The surface covered by this binder was a mostly helical patch on a Sel1 repeat family protein from an Alphaproteobacteria bacterium, with exposed leucines, isoleucines and prolines among polar and charged side chains. The 75-residue minibinder lay across it using helices 1 and 4. All structures and shifts in binding described here were computed, and none was measured.

Target sequence: MSCTPIAPEIPPDVLLQRVKAGDPIPECNYTCRDAWNLSRPTALILNETRHWPELAVLVMQIGYVNDLTYYYLGRAAEGLGYRDAAKTYYQISQRLTVSGRACSAEGSNFCNGEVFPAAAQAQLLELTQPSPSASPKQVKPAPSQPSQNTAATATVPDFAAPPPIRH

Starting binder: MKNEEREEALAKLFKKFLEAFEKGDPEDVDLEEFVDDNNLDKDYAEAGLTREEVLQYLEREYRIFVAVKKIEEKK

Backbone model:
């Protein structure tokens, strides 16, 4: 008997559907702090190795809420192609830093080397940038969207390279 | 022990887990055997990690990886 008695987990496919929708982390009642502390190094490795579904499921299963966990959820959502969800998660991450639900420079609540809110701000800025006229890898003919209306770019309107953001 | 030693030991363990998981059929990975083969590595004991803690940690990760693989195979 190697497992503690626990309630059934939410299935990972359901959690991934919730991430696609931008649903919030189901916040725990303090019992998830130790689980997050134990799994925090794993979240770093999943992020570095681009295991986006596994990262999303891990964060959603644990249910610990701070700026780092929402940042990782944003990274996973972005990696899965859930652009609107990623924007939502990065915005929440920034708000959590400001409101004091922040990771720290050391200890078990460590930021894994990220600096907040800057890490979330940088990713959010890249996601809200319209079609990048300044960073395309190649010439794109037939510009029909006003991104300063320069005619030489054939930009795919529903996808842009992650460029700096204008507000 | 210090959090940095725990973090390094867990990172090293997880990287070995990823290698084992990718080399074979994920469902063929025996978590108790994996931990026993790596528990002789002093890194874990010096970090203050017990066998029980390591097993509980890996069981979560194992279940996540198996489930994600099954989701991707259905697609």
């Amino acid at each position: 008997m190697s497992c503690t008695p626990i309630a059934p987990e939410i299935p990972p496919d359901v959690l991934l559907q919730r991430v696609k929708a931008g649903d919030p982390i189901p916040e725990c009642n303090y019992t998830c702090r130790d689980a997050w502390n134990l799994s925090r190094p794993t979240a770093l490795i999943l992020n570095e190795t681009r295991h986006w579904p596994e990262l999303a499921v891990l964060v959603m299963q644990i249910g610990y809420v701070n700026d780092l966990t929402y940042y990782y959820l944003g990274r996973a959502a972005e990696g899965l192609g859930y652009r609107d969800a990623a924007k939502t998660y990065y915005q929440i991450s920034q708000r959590l830093t400001v409101s004091g639900r922040a990771c720290s420079a050391e200890g078990s609540n460590f930021c894994n080397g990220e600096v907040f809110p800057a890490a979330a701000q940088a990713q959010l800025l890249e996601l809200t940038q319209p079609s990048p006229s300044a960073s395309p890898k190649q010439v794109k003919p037939a510009p029909s969207q006003p991104s300063q209306n320069t005619a030489a770019t054939a930009t795919v309107p529903d996808f842009a390279a992650p460029p700096p953001i204008r507000h | 022990m210090k959090n940095e030693e725990r973090e390094e030991a867990l990172a090293k363990l997880f990287k070995k887990f990823l290698e084992a998981f990718e080399k074979g059929d994920p469902e063929d990975v025996d978590l108790e055997e994996f931990v026993d083969d790596n528990n002789l590595d002093k890194d874990y004991a010096e970090a203050g990690l017990t066998r029980e803690e390591v097993l509980q940690y890996l069981e979560r990760e194992y279940r996540i990886f198996v489930a994600v693989k099954k989701i991707e195979e259905k697609k």

Each mutant was compared with the parent sequence, meaning the best binder up to that point. Changes were always in the binder.

E7D, in helix 1, was predicted to be advantageous. The glutamate had formed a salt bridge with target R40 and lain against both R40 and P41. Aspartate kept the bridge and the P41 contact, so a shorter, less flexible acid may have made the same charge pair at lower cost. D7 entered the parent sequence.

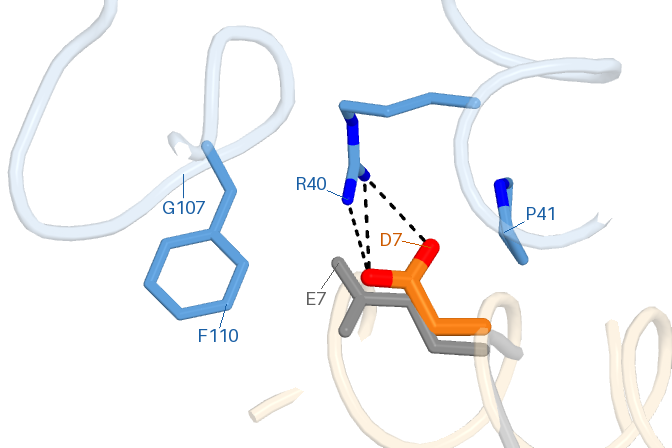
E7D near target R40 and P41, with the old side chain gray, the new one orange and target residues blue. These views use one predicted model apiece and draw its polar contacts as dashes; some don't hold up in repeat predictions, and the text doesn't count them.

N3Q was predicted to be tolerated, without a gain. The longer amide, early in helix 1, reached target S108 as well as G107, and binder L49 met target L38. These additions apparently counted for little, and N3 stayed.

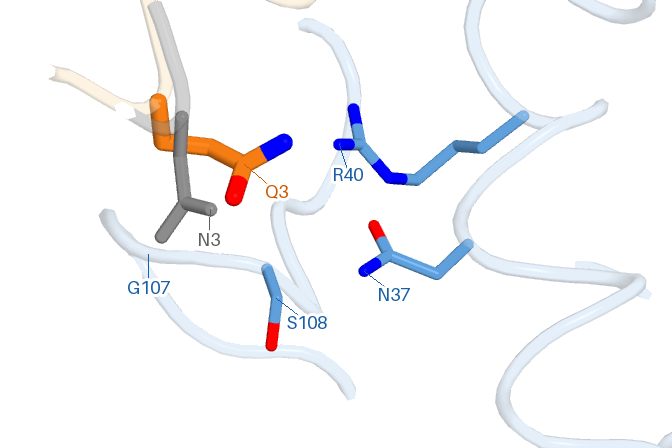
N3Q with target N37, R40, G107 and S108.

The calculation was indifferent to Y57F in helix 4. Removing the hydroxyl traded a hydrogen bond to target T42 for ring packing against L38 and T42, seemingly an even exchange. The parent sequence was unchanged.

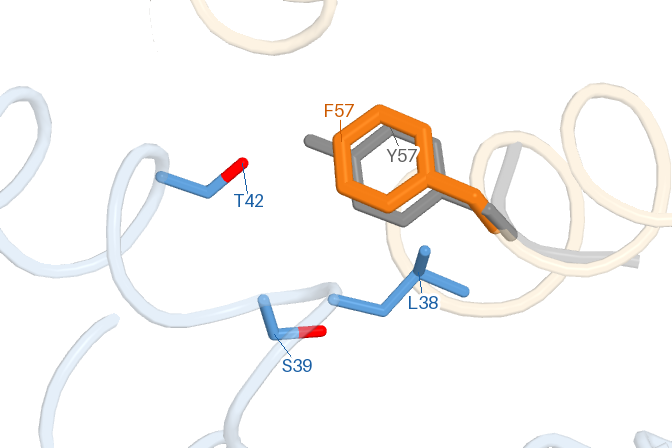
Y57F beside target L38, S39 and T42.

Together, N3E, Y57F and E61N were predicted to stabilize the complex. E3 added target S108 to its G107 contact, F57 gave up the T42 hydrogen bond and rested on L38, and N61 only grazed T42, where the glutamate had packed. Binder R60 also gained target I62. Removing a charge near a largely nonpolar surface may have helped, but no single change could be credited. All three were carried forward.

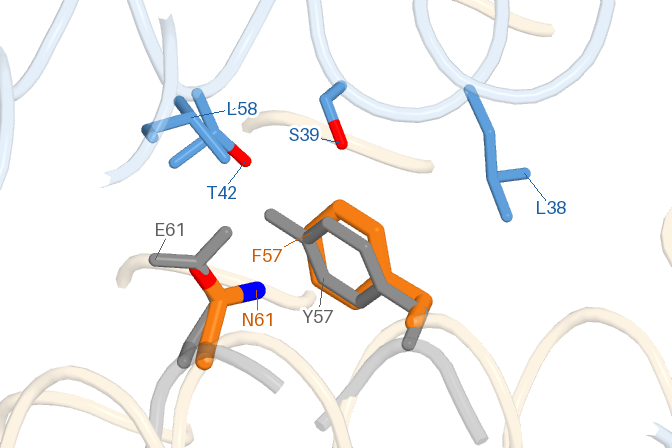
Y57F and E61N with target L38, S39, T42 and L58.

The A11L and R60Q mutant was strongly disfavored by the calculation. In helix 1, leucine settled on target I45, which alanine had only brushed. In helix 4, however, R60 had lain along target L58 and I62 and hydrogen-bonded to Q61, and glutamine replaced all this with a bond to T42. Binder E3, K15 and F57 lost contacts too. Arginine's long stem may have been missed, though the changes were not separated. Neither was kept.

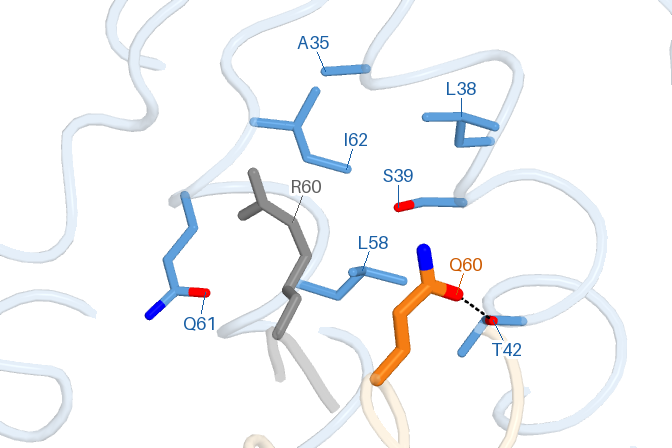
R60Q among target T42, L58, Q61 and I62.

I64M with I71L, both in helix 4, was predicted to be damaging and was dropped. L71 still met target P12 and D13, while M64 retained E54, V57 and L58 but lost Q61. The binder shifted, bringing its L18 and E22 to target H51 while its R60 left L58 and I62. Similar greasiness with different shapes apparently did not preserve the fit.

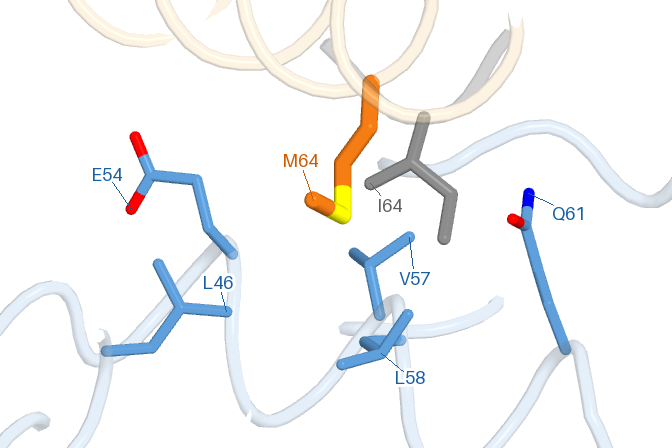
I64M with target E54, V57, L58 and Q61.

Combining L18I, L49F and F65Y was predicted to destabilize the complex severely. Position 18 in helix 1 swapped a faint contact with target H51 for one with I45, and loop position 49 lost its light touch on L38. Y65 in helix 4 kept target L46, H51 and E54 and added a hydrogen bond to H51. Lost packing by binder F57 and R60 may have outweighed that bond. The mutant was discarded.

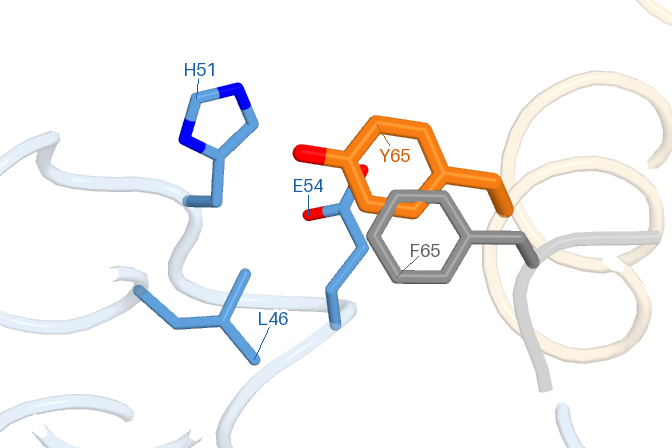
F65Y beside target L46, H51 and E54.

I64V alone was predicted to be highly damaging. Valine, shorter by one carbon, still reached target E54 and V57 but no longer L58 or Q61, and binder R60 came off target I62. In this pose, isoleucine's extra reach seemed important, and I64 remained.

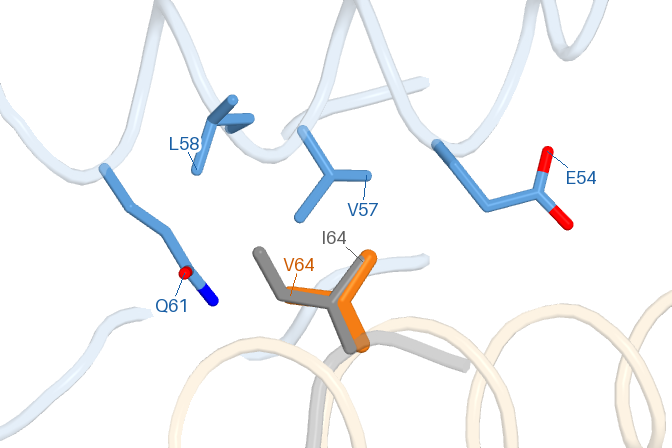
I64V facing target E54, V57, L58 and Q61.

I64G with F65L was predicted to be tolerated, ranking about level with the parent sequence. Glycine had no lasting target contact, and L65 only skimmed target E54, leaving L46 and H51. The binder repositioned, with its A11, L18 and N61 engaging target I45, H51 and T42, respectively, while its L10 and F57 left L38. The new pose perhaps compensated, so the value of I64 appeared to depend on context. Neither change was adopted.

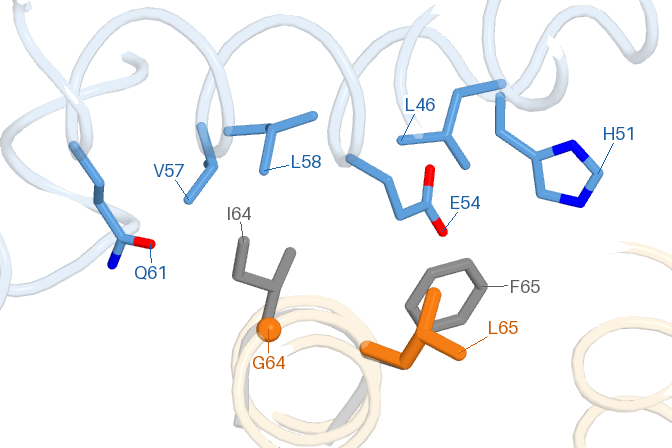
I64G and F65L with target L46, H51, E54, V57 and L58.

The calculation disfavored R63F in helix 4. Arginine had made no persistent contact, whereas phenylalanine reached target P12 and the pose moved. The added packing did not explain the result, although the displacement might. R63 was retained.

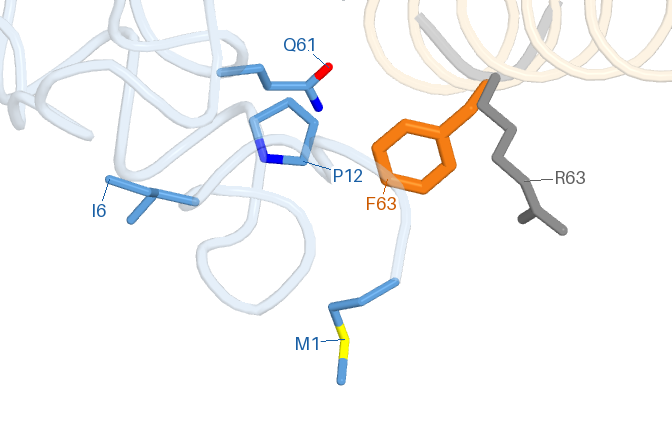
R63F near target I6, P12 and Q61.

L18Y, R60Y and R63K together were predicted to be very damaging. Y18 turned a faint contact with target H51 into packing and a hydrogen bond, Y60 reproduced arginine's contacts with L58, I62 and Q61, and K63 stayed clear of the target. The pose shifted and binder I64 lost target Q61, but the contacts hardly accounted for so large a drop. The parent sequence stood.

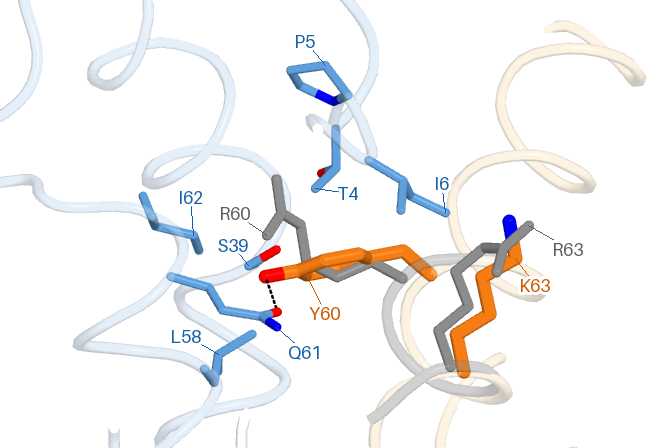
R60Y and R63K with target L58, Q61 and I62.

On its own, F65Y was predicted to destabilize the complex. The ring stayed against target H51 and E54 but lost L46, and binder R60 lost target I62. Tyrosine had now appeared in two disfavored mutants, suggesting that the added bulk or polarity of its hydroxyl suited this site poorly. It was not kept.

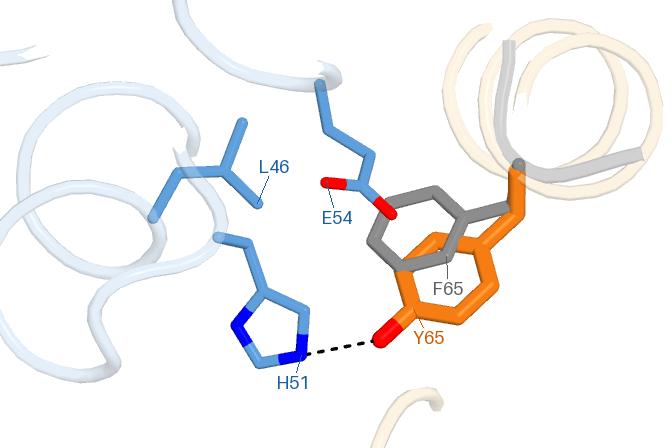
F65Y with target L46, H51 and E54.

E52L in helix 4 was predicted to be neutral and was left behind. Neither side chain touched the target consistently, which probably explained the indifference. Elsewhere, binder L18 gained target H51 while binder R60 lost target I62.

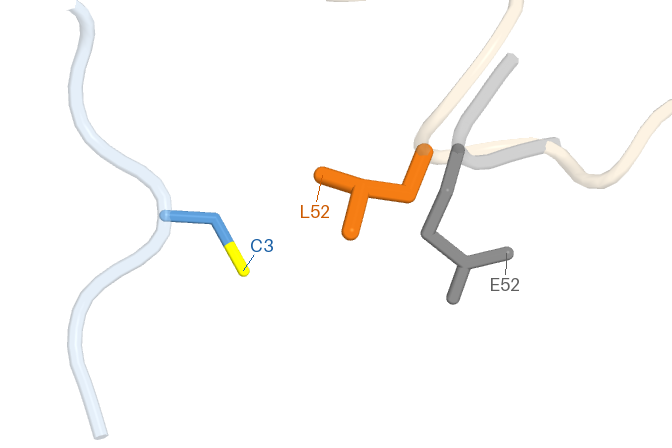
E52L with target C3.

The calculation weighed heavily against F14L with I64Y. F14 in helix 1 had covered target T42, I45 and L46, and I64 had sat among E54, V57, L58 and Q61. The mutant could not be docked with confidence, so its contacts were unknown. Shrinking one central side chain while enlarging another may have spoiled the fit, and both changes were rejected.

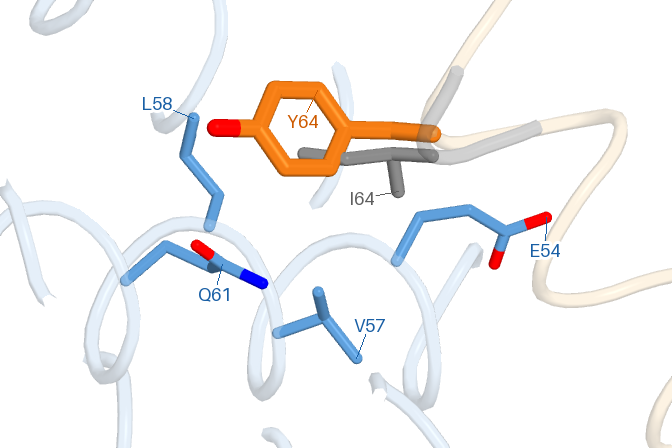
I64Y with target E54, V57, L58 and Q61.

D7M with E59L was predicted to be damaging. Methionine lay against target R40 and P41 but could not form the salt bridge, while position 59 in helix 4 stayed out of contact. Binder E3 and R60 lost target G107 and I62, respectively. The missing charge pair was the likeliest cause, though it was not isolated, and neither change survived.

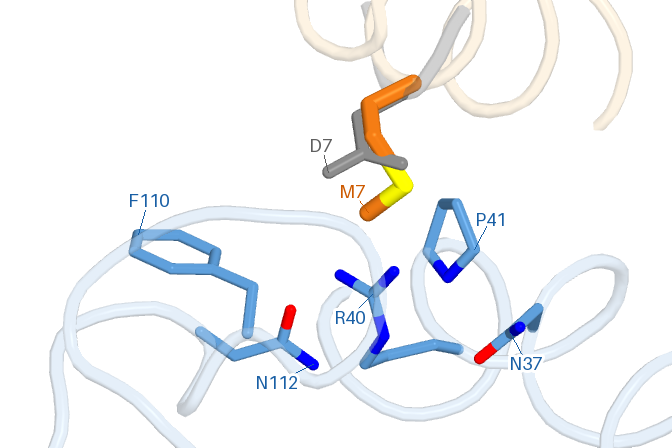
D7M beside target R40, P41 and F110.

E3Q with F65M was favored by the calculation. Q3 kept target G107 and S108 and added a hydrogen bond to N37. M65 only brushed target H51 and E54 and left L46, but binder A11, L18 and N61 engaged target I45, H51 and T42, respectively. A flexible side chain at 65 may have let the helices settle differently. Q3 had brought no gain in an earlier background, and M65 was never tried alone, so the credit belonged to the pair. Both joined the parent sequence.

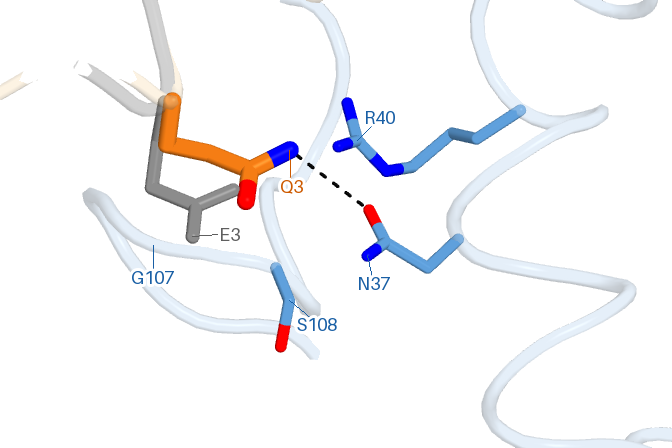
E3Q with target N37, R40, G107 and S108.

A11Q, R63W and A67R were jointly predicted to destabilize the complex. Q11 added target P41 to I45, W63 reached E9 and P12, and R67 in helix 4 kept alanine's contact with P12. However, binder L18 and I64 lost target H51 and Q61, respectively, and binder E72 came close to target E54. That like-charge approach may have offset the extra packing. None was retained.

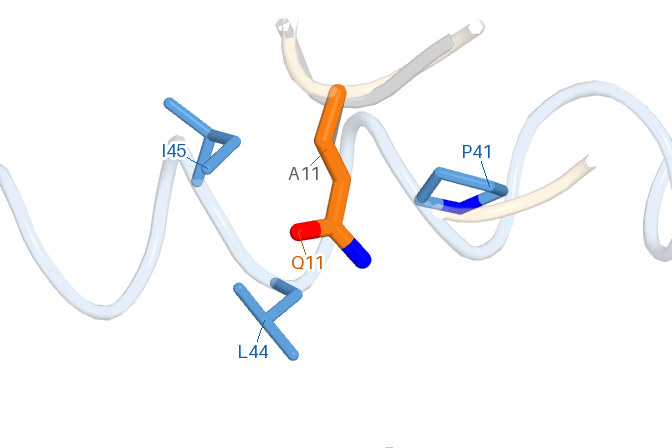
A11Q near target P41, L44 and I45.

The best design overall carried N3Q, E7D, Y57F, E61N and F65M relative to the start. It was very strongly favored over that sequence by the calculation, with a confidently modelled interface.

Final binder: MKQEERDEALAKLFKKFLEAFEKGDPEDVDLEEFVDDNNLDKDYAEAGLTREEVLQFLERNYRIMVAVKKIEEKK

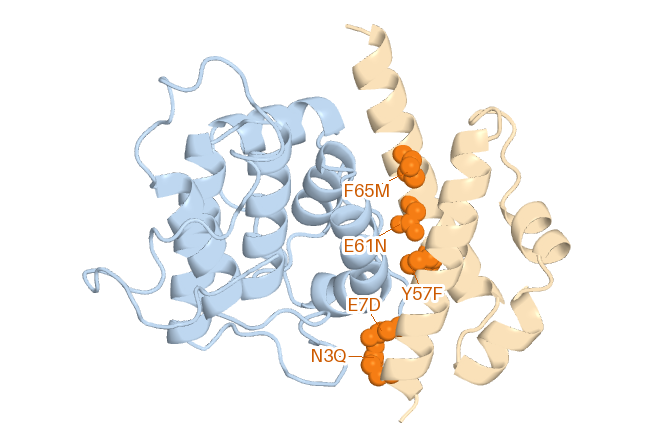
The final complex, with the target pale blue, the binder pale orange and the changed side chains as orange spheres.

For this target, the predictions favored a nonpolar center with polar partners around it. On binder helix 1, L10 and F14 covered the target's L38 to L46 stretch, with A11 and K15 against target I45. A short acid at binder position 7 suited target R40, glutamine at 3 reached target N37, and binder L18 and E22 met target H51.

On helix 4, the favored set was F57 on target L38, a small amide at 61 bonding to target T42, R60 along target L58 and I62, and I64 between target V57 and L58. Binder A67, V68 and I71 extended the packing to target P12, D13, P53 and E54. Position 65 did not need an aromatic ring, and methionine served there alongside Q3.

The predictions argued against valine at 64, tyrosine at 65 and aromatics at 63. Less firmly, because other changes came along, they argued against removing the acid at 7 or replacing F14 or R60. Extra contacts were a poor guide by themselves, since several mutants gained them while disturbing the existing fit and were predicted to bind less well.